# Reshaping a nanobody against a winged helix-turn-helix domain

The target is a winged helix-turn-helix domain-containing protein from Bacillota, and the binder is a nanobody (VHH). Residues are numbered sequentially along each chain.

Target sequence: DFTKNKVYKNDKELDITKTELELIKCFLNHKGMILTRKKLLDIVWGFDYFGEERTVDTHVRRLRKKVGENIIKTHRGLGYSLEQQSE

Starting binder sequence: QVQLVESGGGLVQAGGSLRLSCTASGRISSSMNMAWFRQAPGKEREFLATVLQLLGLTYYMDSVKGRFTISRDKGKNTVYLQMDSLKPEDTAVYYCTASRYFLSRGAYWGQGTQVTVSS

A model of the two together, with the target as the first chain:
């Protein structure tokens, strides 16, 4: 499934996992909103996932390394967001 | 409101190339994702490629990568689809979209432009 789609940054192919792609989709669908770790778990891993919330932190870190360190903002004690840029 | 107008479609022989363009009229945020879809006769509409502007990423269906290239004109509300090495199975109506969300959620859609690839 994730192998059927190709993701590029600056004409360079990125090796994006299925989980990372779902994170990208989630952030794009909630631009400008602070998403709690619990909300991210529910949307990306599903309501029946009983793992630890720090799983979100691990995957966000991995995604940042691939797409850019400054694209997803950390809100300490609250969660993460994808902010809209000024036009 | 946003209106999208596609152009550049037409008849081309297999192996040929076409460049589609789509211009948005009205107010469109530079952060909106613009995308291309197509619908072949008797088939469901399918996603082809998108520019995910805020992430600086382009995202393609595997079936068209290497042959199709999406790009967006900085400073204008125009997105392009360069289609090379065209095959008869690429025959379809091609649609441009613009959305605040990932793909077609809440999207504005163009009227479509016909691409016909003859063998």
């Amino acid at each position: 499934d994730f192998t059927k789609n190709k993701v590029y940054k600056n004409d360079k192919e990125l090796d994006i996992t299925k989980t990372e792609l779902e994170l990208i989709k989630c952030f794009l669908n909630h631009k400008g909103m602070i998403l709690t770790r619990k909300k991210l778990l529910d949307i990306v891993w599903g309501f029946d996932y009983f793992g630890e919330e720090r799983t979100v932190d691990t995957h966000v870190r991995r995604l940042r390394k691939k797409v850019g360190e400054n694209i997803i903002k950390t809100h300490r004690g609250l969660g993460y967001s994808l902010e809209q840029q000024s036009e | 409101q946003v209106q999208l107008v596609e152009s550049g479609g037409g008849l081309v022989q297999a192996g040929g190339s076409l460049r589609l363009s789509c211009t948005a009229s009205g107010r469109i945020s530079s952060s909106m994702n613009m995308a291309w879809f197509r619908q072949a006769p008797g088939k469901e509409r399918e996603f082809l490629a998108t520019v995910l502007q805020l992430l600086g990423l382009t995202y393609y269906m595997d079936s068209v990568k290497g042959r199709f290239t999406i790009s967006r004109d900085k400073g204008k509300n125009t997105v392009y689809l360069q289609m090379d090495s065209l095959k008869p199975e690429d025959t379809a109506v091609y649609y441009c979209t613009a959305s605040r969300y990932f793909l077609s959620r809440g999207a504005y859609w163009g009227q479509g432009t016909q691409v016909t690839v003859s063998s």

Every structure here, and every gain, loss or lack of change, is a computational estimate rather than a measurement.

## Lysine at 29, tyrosine at 57, leucine at 58 and 59

The first mutant carries lysine in place of Ser29, tyrosine in place of Leu57, leucine in place of Thr58 and leucine in place of Tyr59. In the starting binder, Ser29 only grazes the target's Glu87. Leu57 lies against the target's Val7, Lys9 and Val67, and Thr58 pairs backbone to backbone with Tyr8. Tyr59 hydrogen-bonds to Asn5 and rests on Asn5, Val7 and Leu21.

The mutant ranks far worse, and the starting binder stays the working design. The model finds no placement it can trust, so no new contacts can be read. Leucine at 59 has no polar group with which to replace tyrosine's hydroxyl near Asn5, which may contribute, but four substitutions arrive together and none can be singled out.

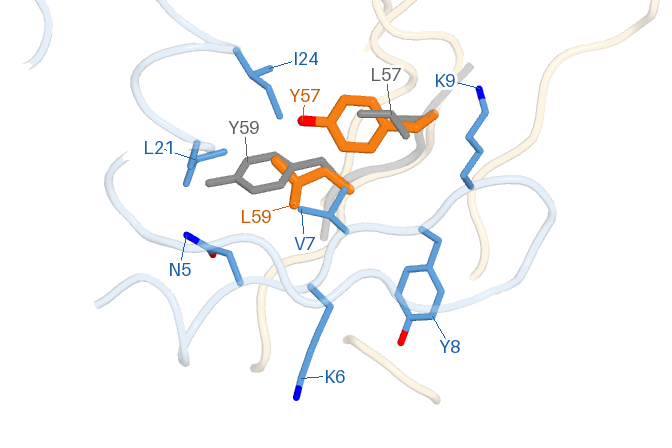
Tyrosine in place of Leu57 and leucine in place of Tyr59, laid onto the earlier design's pose, with the old side chains gray, the new ones orange and target residues including Asn5, Val7, Lys9 and Leu21 blue. Dashes in these pictures mark polar contacts in a single prediction; the text counts only contacts that most of the models share.

## Methionine at 31, methionine at 58, asparagine at 100

Here methionine stands in place of Ser31, methionine in place of Thr58 and asparagine in place of Arg100. Ser31 and Arg100 each use their backbone to hydrogen-bond to the target's Lys31, while Thr58 keeps its backbone pairing with Tyr8.

This mutant is predicted to stabilize the complex, and all three substitutions enter the working design. Met58 and Asn100 preserve the backbone bonds of their predecessors, whereas Met31 gives its bond up for a light touch on Lys31 and Glu87. The contacts therefore do not account for the gain. One possible reason is that losing arginine removes a positive charge close to the target's own Lys31.

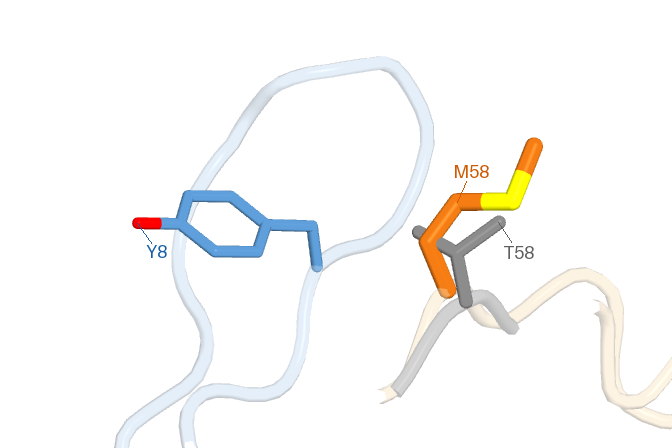
Methionine in place of Thr58, beside the target's Tyr8.

## Threonine at 31, glutamate at 53, aspartate at 99, glycine at 107

Next come threonine in place of Met31, glutamate in place of Gln53, aspartate in place of Ser99 and glycine in place of Ala107. Met31 has only its light touch on the target, and the other three have no lasting contact with it.

The combination is computed to be favorable, and the working design takes on all four. Thr31 regains a backbone hydrogen bond to Lys31 and rests on Gln84, and the neighboring Ser30 now hydrogen-bonds to Gln84. Residues 53, 99 and 107 still make no lasting contact. The visible change is at the first loop, where the small, partly polar threonine seems to suit Lys31 and Gln84 better than methionine, though the other edits may share in the gain.

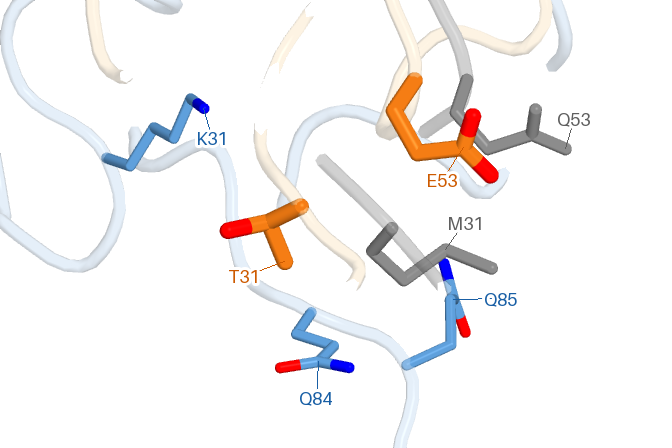
Threonine in place of Met31 and glutamate in place of Gln53, near the target's Lys31, Gln84 and Gln85.

## Tryptophan at 54, tyrosine at 58, tryptophan at 100

This mutant has tryptophan in place of Leu54, tyrosine in place of Met58 and tryptophan in place of Asn100. Leu54 covers the target's Lys31, Leu82 and Gln84, Met58 pairs with Tyr8 through its backbone, and Asn100 holds Lys31 through its backbone.

The trio is predicted to destabilize the complex strongly, and the working design is unchanged. Trp54 actually extends its contacts to Glu83, and Tyr58 keeps the backbone pairing. Trp100, however, loses the bond to Lys31 and merely brushes Leu28 and Asn29, while Ser30 loses its bond to Gln84. Tryptophan is perhaps too large for position 100, though the three substitutions are not separated.

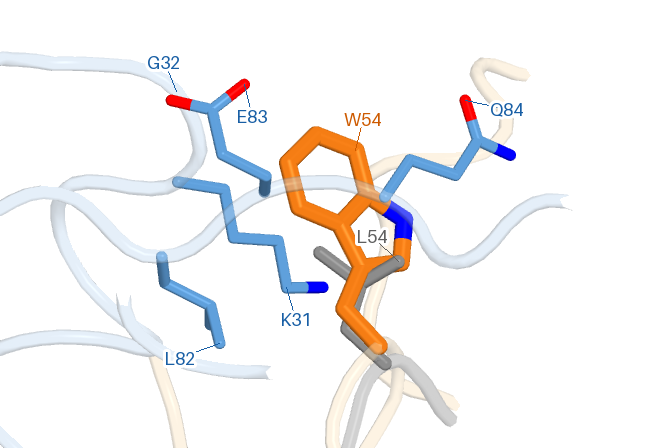
Tryptophan in place of Leu54, near the target's Lys31, Leu82, Glu83 and Gln84.

## Glycine at 30, phenylalanine at 55, histidine at 59

Three substitutions are combined: glycine in place of Ser30, phenylalanine in place of Leu55 and histidine in place of Tyr59. Ser30 bonds to Gln84. Leu55 makes a backbone hydrogen bond to Lys9 and sits against Ile24, Leu28 and Leu82, and Tyr59 has its contacts with Asn5, Val7 and Leu21.

The mutant ranks worse than the working design, which stands. Phe55 reaches a wider nonpolar patch, including Phe27, Val67, Ile71 and Ile72, but its backbone bond to Lys9 disappears. Gly30 loses the link to Gln84. His59 keeps Asn5 yet leaves Val7 and Leu21, plausibly because it is smaller and more polar than tyrosine.

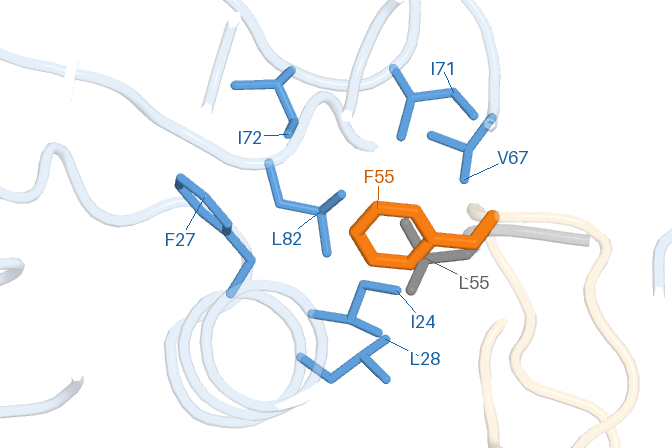
Phenylalanine in place of Leu55, among the target's Ile24, Leu28, Val67, Ile71 and Leu82.

## Valine at 52, tyrosine at 54, isoleucine at 55, asparagine at 59

Valine in place of Leu52, tyrosine in place of Leu54, isoleucine in place of Leu55 and asparagine in place of Tyr59 change four contact residues at once. Leu52 rests on the target's Leu28, Leu54 on Lys31, Leu82 and Gln84, and Leu55 and Tyr59 make the contacts already described.

The set is computed to be highly unfavorable, and nothing is carried forward. The modelled binding arrangement becomes unreliable. Valine and asparagine both offer less nonpolar surface than the residues they replace, which may weaken the hold on Leu28 and on Val7 and Leu21. The individual contributions remain unknown.

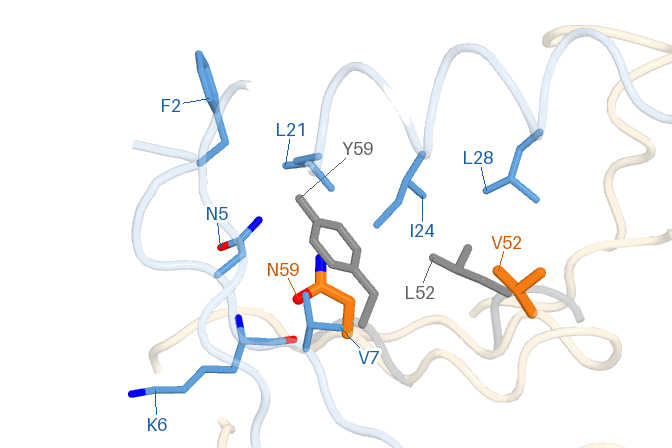
Asparagine in place of Tyr59 and valine in place of Leu52, laid onto the earlier design's pose near the target's Asn5, Val7, Leu21 and Leu28.

## Tyrosine at 52, leucine at 56, arginine at 101, leucine at 102

This mutant places tyrosine in place of Leu52, leucine in place of Gly56, arginine in place of Tyr101 and leucine in place of Phe102. Leu52 meets Leu28, and Gly56 lightly touches Tyr8 and Lys9. Tyr101 lies on Asn29, while Phe102 covers Lys25 and Leu28 and hydrogen-bonds to Asn29 through its backbone.

It ranks far worse, so the working design persists. Again the prediction gives no dependable arrangement of the two chains. Arginine brings a positive charge to a lysine-rich surface, a likely handicap, but the other three substitutions could matter as much.

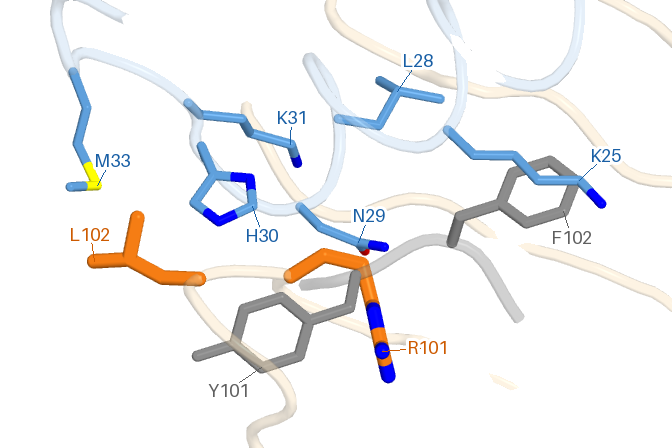
Leucine in place of Phe102 and arginine in place of Tyr101, laid onto the earlier design's pose near the target's Lys25, Leu28, Asn29 and Lys31.

## Isoleucine at 58, proline at 105

Only two residues change: isoleucine in place of Met58 and proline in place of Arg105. Met58 pairs with the target's Tyr8 through its backbone, and Arg105 has no lasting contact.

The pair is predicted to destabilize the complex, and the working design does not change. Ile58 retains the backbone pairing and Pro105 touches nothing new, so the contacts leave this loss unexplained.

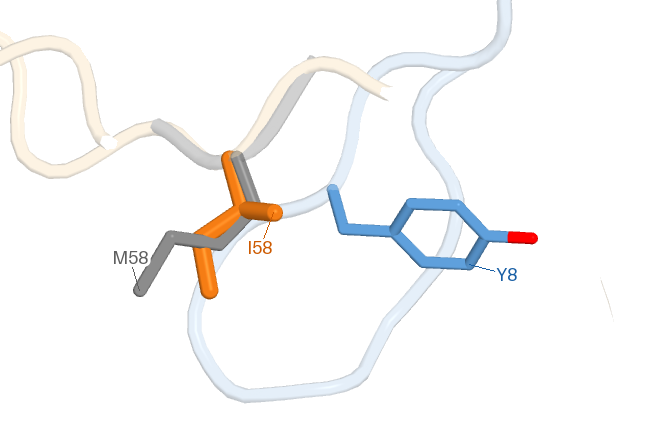
Isoleucine in place of Met58, beside the target's Tyr8.

## Serine at 31, isoleucine at 58, glycine at 104, alanine at 107

Isoleucine in place of Met58 returns, now with serine in place of Thr31, glycine in place of Ser104 and alanine in place of Gly107. Thr31 bonds to Lys31 through its backbone and rests on Gln84. Positions 104 and 107 lie away from lasting target contact.

A large loss is computed, and the working design keeps its residues. Ser31 holds the backbone bond and gains a hydrogen bond to Gln84, but the bonds from Ser30 to Gln84 and from Asp62 to Asn5 vanish. Serine lacks threonine's methyl group, so it may cover Gln84 less well; whether that drives the loss cannot be told.

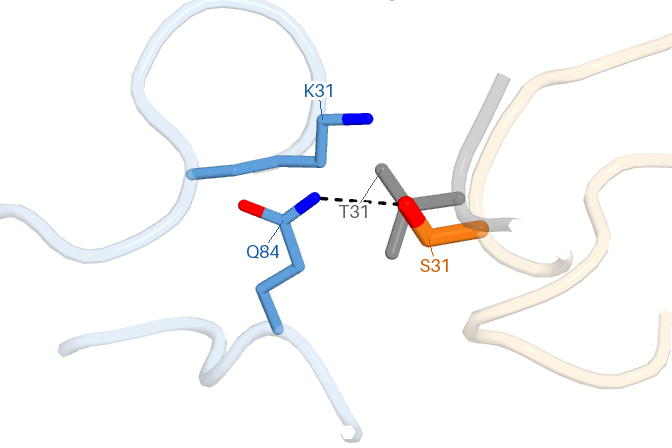
Serine in place of Thr31, near the target's Lys31 and Gln84.

## Valine at 57, glycine at 100

Here valine sits in place of Leu57 and glycine in place of Asn100. Leu57 contacts the target's Val7, Lys9 and Val67, and Asn100 bonds to Lys31 through its backbone.

This mutant ranks far worse and leaves the working design as it is. The model cannot place the binder with confidence. Valine is smaller than leucine and probably fills the space beside Val7 and Val67 less completely, although glycine at 100 may be equally to blame.

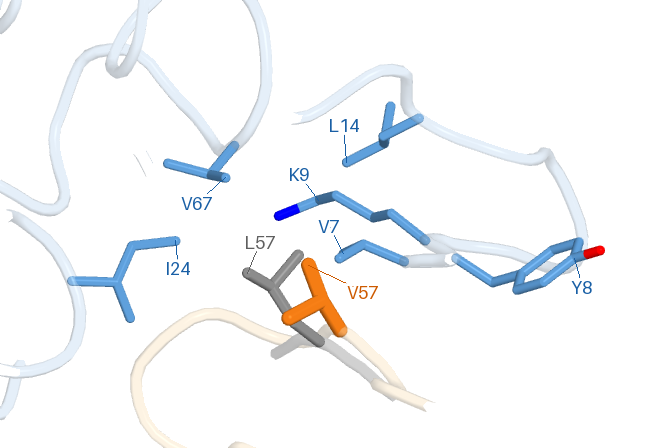
Valine in place of Leu57, near the target's Val7, Lys9 and Val67.

## Phenylalanine at 55, arginine at 56, tryptophan at 101, alanine at 102

Phenylalanine in place of Leu55 reappears, with arginine in place of Gly56, tryptophan in place of Tyr101 and alanine in place of Phe102. The old residues span Lys9, the nonpolar patch around Leu28, and Asn29.

The combination is computed to be highly unfavorable, and the working design remains. Phe55 spreads over the nonpolar patch but again loses its bond to Lys9. Arg56 forms a salt bridge with Glu87, and Trp101 stays on Asn29. Ala102 keeps its backbone bond to Asn29 and some contact with Leu28, but leaves Lys25. Alanine is probably too small to do the work of an aromatic ring, though one salt bridge and three losses elsewhere also enter the balance.

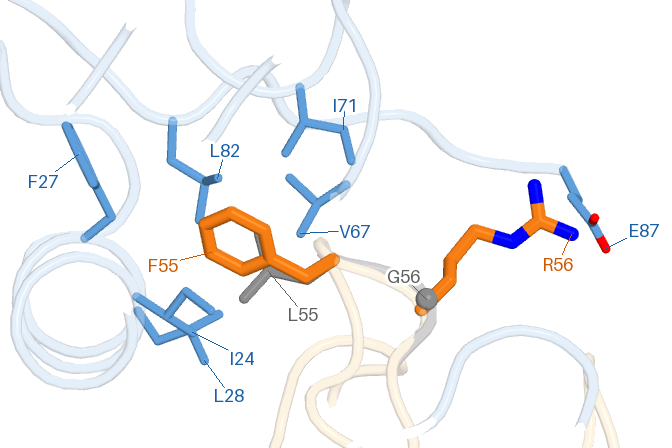
Phenylalanine in place of Leu55 and arginine in place of Gly56, near the target's Leu28, Val67, Ile71 and Glu87.

## Valine at 33, tyrosine at 100

Two substitutions are made: valine in place of Asn33, which has a faint contact with the target's Leu28, and tyrosine in place of Asn100, which bonds to Lys31 through its backbone.

The mutant is predicted to destabilize the complex strongly, so the working design holds. Val33 now grazes Lys31, and Tyr100 keeps the backbone bond. New contacts even appear elsewhere, as Leu55 reaches Ile71 and Leu103 reaches Phe2. Against these, Asp62 loses its salt bridge with Lys6, a loss of opposite-charge pairing that may be part of the cost, and Ser30 lets go of Gln84.

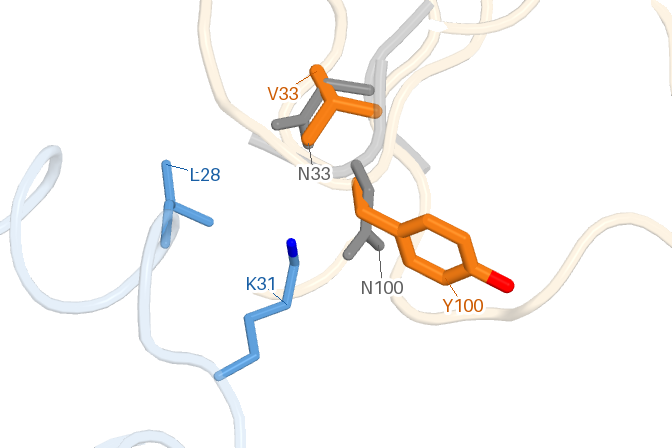
Tyrosine in place of Asn100 and valine in place of Asn33, near the target's Leu28 and Lys31.

## Alanine at 32, phenylalanine at 55

Phenylalanine in place of Leu55 is tried once more, this time with alanine in place of Met32. Met32 makes only slight contact with Lys31. Leu55 has its backbone bond to Lys9 and its contacts with Ile24, Leu28 and Leu82.

This mutant ranks better, and both substitutions join the working design. Phe55 keeps the bond to Lys9 and adds Val67, Ile71 and Ile72 to its nonpolar contacts. Thr31 also gains a second hydrogen bond to Lys31. The larger aromatic side chain probably buries more nonpolar surface, but the share due to Ala32 is not isolated.

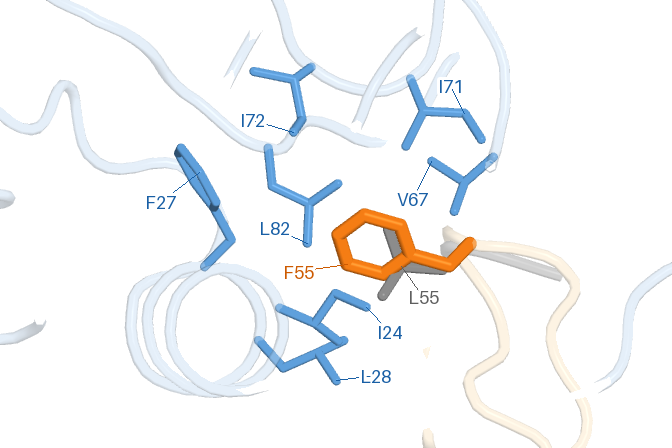
Phenylalanine in place of Leu55, among the target's Ile24, Leu28, Val67, Ile71, Ile72 and Leu82.

## Tyrosine at 30, tyrosine at 52, asparagine at 101

The next mutant has tyrosine in place of Ser30, tyrosine in place of Leu52 and asparagine in place of Tyr101. Ser30 no longer has a lasting target contact in the working design. Leu52 rests on Leu28 and Tyr101 on Asn29.

A large loss is predicted, and the working design is retained. No reliable pose emerges. Tyrosine is bulkier and more polar than leucine, perhaps a poor match for Leu28, but this trial cannot separate that from the loss of the ring at 101.

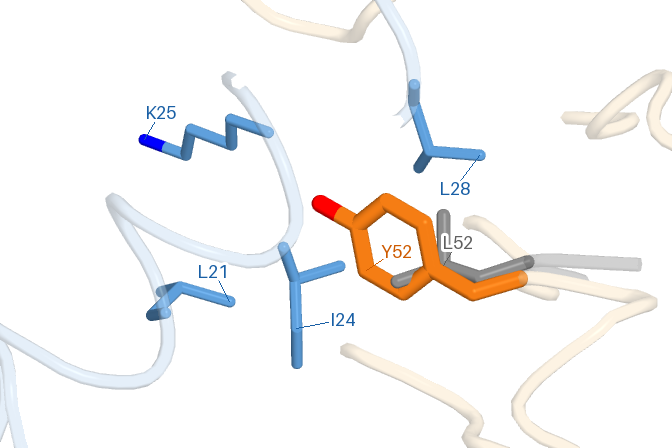
Tyrosine in place of Leu52, near the target's Ile24, Lys25 and Leu28.

## Serine at 31, isoleucine at 54, leucine at 55, lysine at 58

Serine in place of Thr31, isoleucine in place of Leu54, leucine in place of Phe55 and lysine in place of Met58 are introduced together. Thr31 makes two hydrogen bonds to Lys31, Leu54 covers Lys31 and Leu82, Phe55 spans the nonpolar patch, and Met58 pairs with Tyr8.

The mutant ranks far worse, and the working design survives intact. Ser31 loses both bonds. Ile54 adds contact with Gln84, and Lys58 adds a salt bridge with Asp11 while keeping the backbone pairing. Leu55 still bonds to Lys9 but gives up Val67, Ile71, Ile72 and Leu82, as might be expected of a smaller side chain.

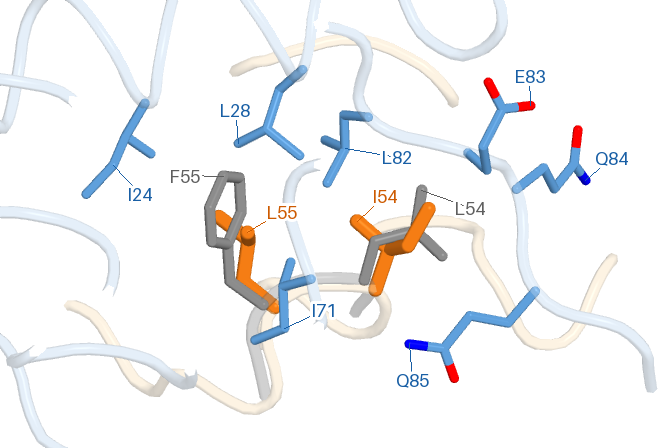
Leucine in place of Phe55 and isoleucine in place of Leu54, near the target's Ile24, Leu28, Ile71, Leu82 and Gln84.

## Glycine at 55, isoleucine at 57, phenylalanine at 59, histidine at 101

This set comprises glycine in place of Phe55, isoleucine in place of Leu57, phenylalanine in place of Tyr59 and histidine in place of Tyr101. All four old residues touch the target: Phe55 on the nonpolar patch, Leu57 on Val7, Lys9 and Val67, Tyr59 on Asn5, Val7 and Leu21, and Tyr101 on Asn29.

It is computed to be highly unfavorable, and the working design stays put. The model offers no credible pose. Glycine has no side chain to cover the nonpolar patch, a likely but unisolated part of the loss.

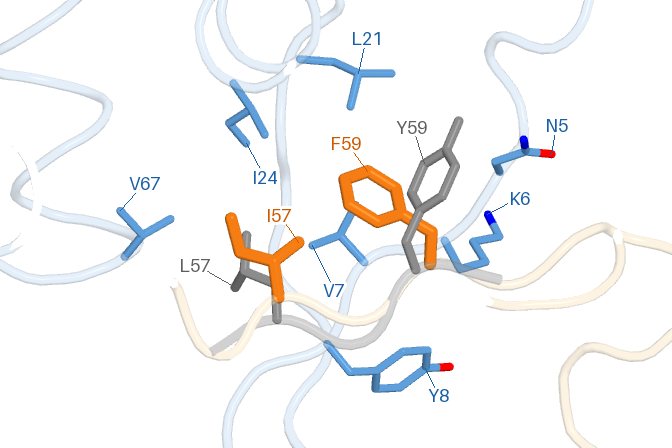
Phenylalanine in place of Tyr59 and isoleucine in place of Leu57, laid onto the earlier design's pose near the target's Asn5, Val7, Leu21 and Val67.

## Tryptophan at 57, aspartate at 102

Tryptophan in place of Leu57 is paired with aspartate in place of Phe102. Leu57 fits against Val7, Lys9 and Val67, and Phe102 covers Lys25 and Leu28 with a backbone bond to Asn29.

The pair is predicted to destabilize the complex strongly, and the working design is kept. Its placement on the target is no longer dependable. Aspartate puts a charge where an aromatic ring had met Leu28, which may be costly, while tryptophan's bulk at 57 is an equally open suspect.

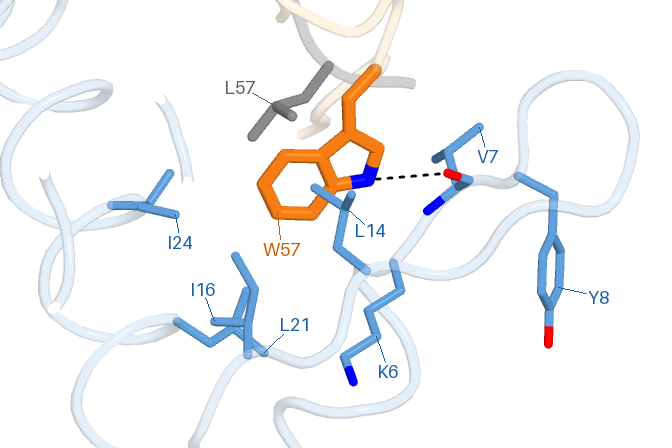
Tryptophan in place of Leu57, near the target's Val7, Tyr8, Leu14 and Leu21.

## Tyrosine at 55, proline at 56

The last mutant has tyrosine in place of Phe55 and proline in place of Gly56. Phe55 bonds to Lys9 through its backbone and covers Ile24, Leu28, Val67, Ile71, Ile72 and Leu82. Gly56 lightly touches Tyr8 and Lys9.

It ranks far worse, and neither substitution is adopted. The predicted pose is again untrustworthy. Tyrosine's hydroxyl brings polarity to a nonpolar patch, and proline is more rigid than glycine; either could contribute.

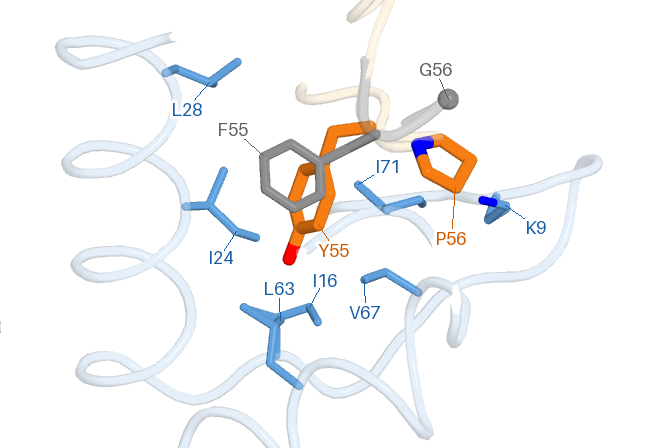
Tyrosine in place of Phe55 and proline in place of Gly56, laid onto the earlier design's pose near the target's Lys9, Ile24, Leu28, Val67 and Ile71.

## The best design

The best design is the one formed when Ala32 and Phe55 join the earlier gains. Relative to the start it carries Thr31, Ala32, Glu53, Phe55, Met58, Asp99, Asn100 and Gly107, and it ranks far better in the predictions.

Final binder sequence: QVQLVESGGGLVQAGGSLRLSCTASGRISSTANMAWFRQAPGKEREFLATVLELFGLMYYMDSVKGRFTISRDKGKNTVYLQMDSLKPEDTAVYYCTADNYFLSRGGYWGQGTQVTVSS

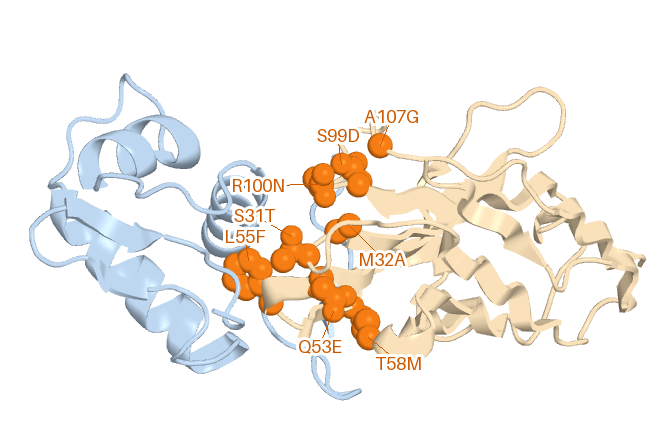
The whole final complex, with the target pale blue, the binder pale orange and the side chains that differ from the start shown as orange spheres.

## What this target wants from a binder

The predictions favor a nonpolar second loop set against the target's Ile24, Leu28, Val67, Ile71, Ile72 and Leu82. Position 55 is the center of this contact. Phenylalanine does well there when its backbone also holds Lys9; in two losing mutants it covers the patch without that bond, though other edits accompany it. Leucine covers less, and the sets containing isoleucine, glycine or tyrosine all fare badly.

Leucine is the favored choice at 52, 54 and 57. At 57, tyrosine, valine, isoleucine and tryptophan each appear in a mutant with no reliable pose, so neither a smaller, a reshaped nor a bulkier side chain finds support, although none is tested alone. Tyrosine is favored at 59, where it combines a ring for Val7 and Leu21 with a hydrogen bond to Asn5. Leucine, histidine, asparagine and phenylalanine there all belong to losing sets.

In the third loop, the predictions favor Tyr101 on Asn29 and Phe102 over Lys25 and Leu28. Every replacement tried at either position comes with a large loss. Asparagine is preferred at 100, where its backbone meets Lys31, and tryptophan, tyrosine and glycine all accompany large losses. In the first loop, threonine at 31 looks better suited to Lys31 than serine or methionine.

Position 58 asks mainly for backbone pairing with Tyr8, which survives every side chain whose pose can be read. Methionine arrives with a gain, yet the contacts do not say why. Glu53 and Asp99 also arrive with a gain but without lasting contacts, so their value remains uncertain.

The choices to avoid are polar or shrunken side chains on the nonpolar patch, added positive charge near the target's lysines, and replacements for Gly56, all of which appear only in losing sets. Most of these edits are tested in company, so each is best read as a tendency in the predictions, not as a proven rule.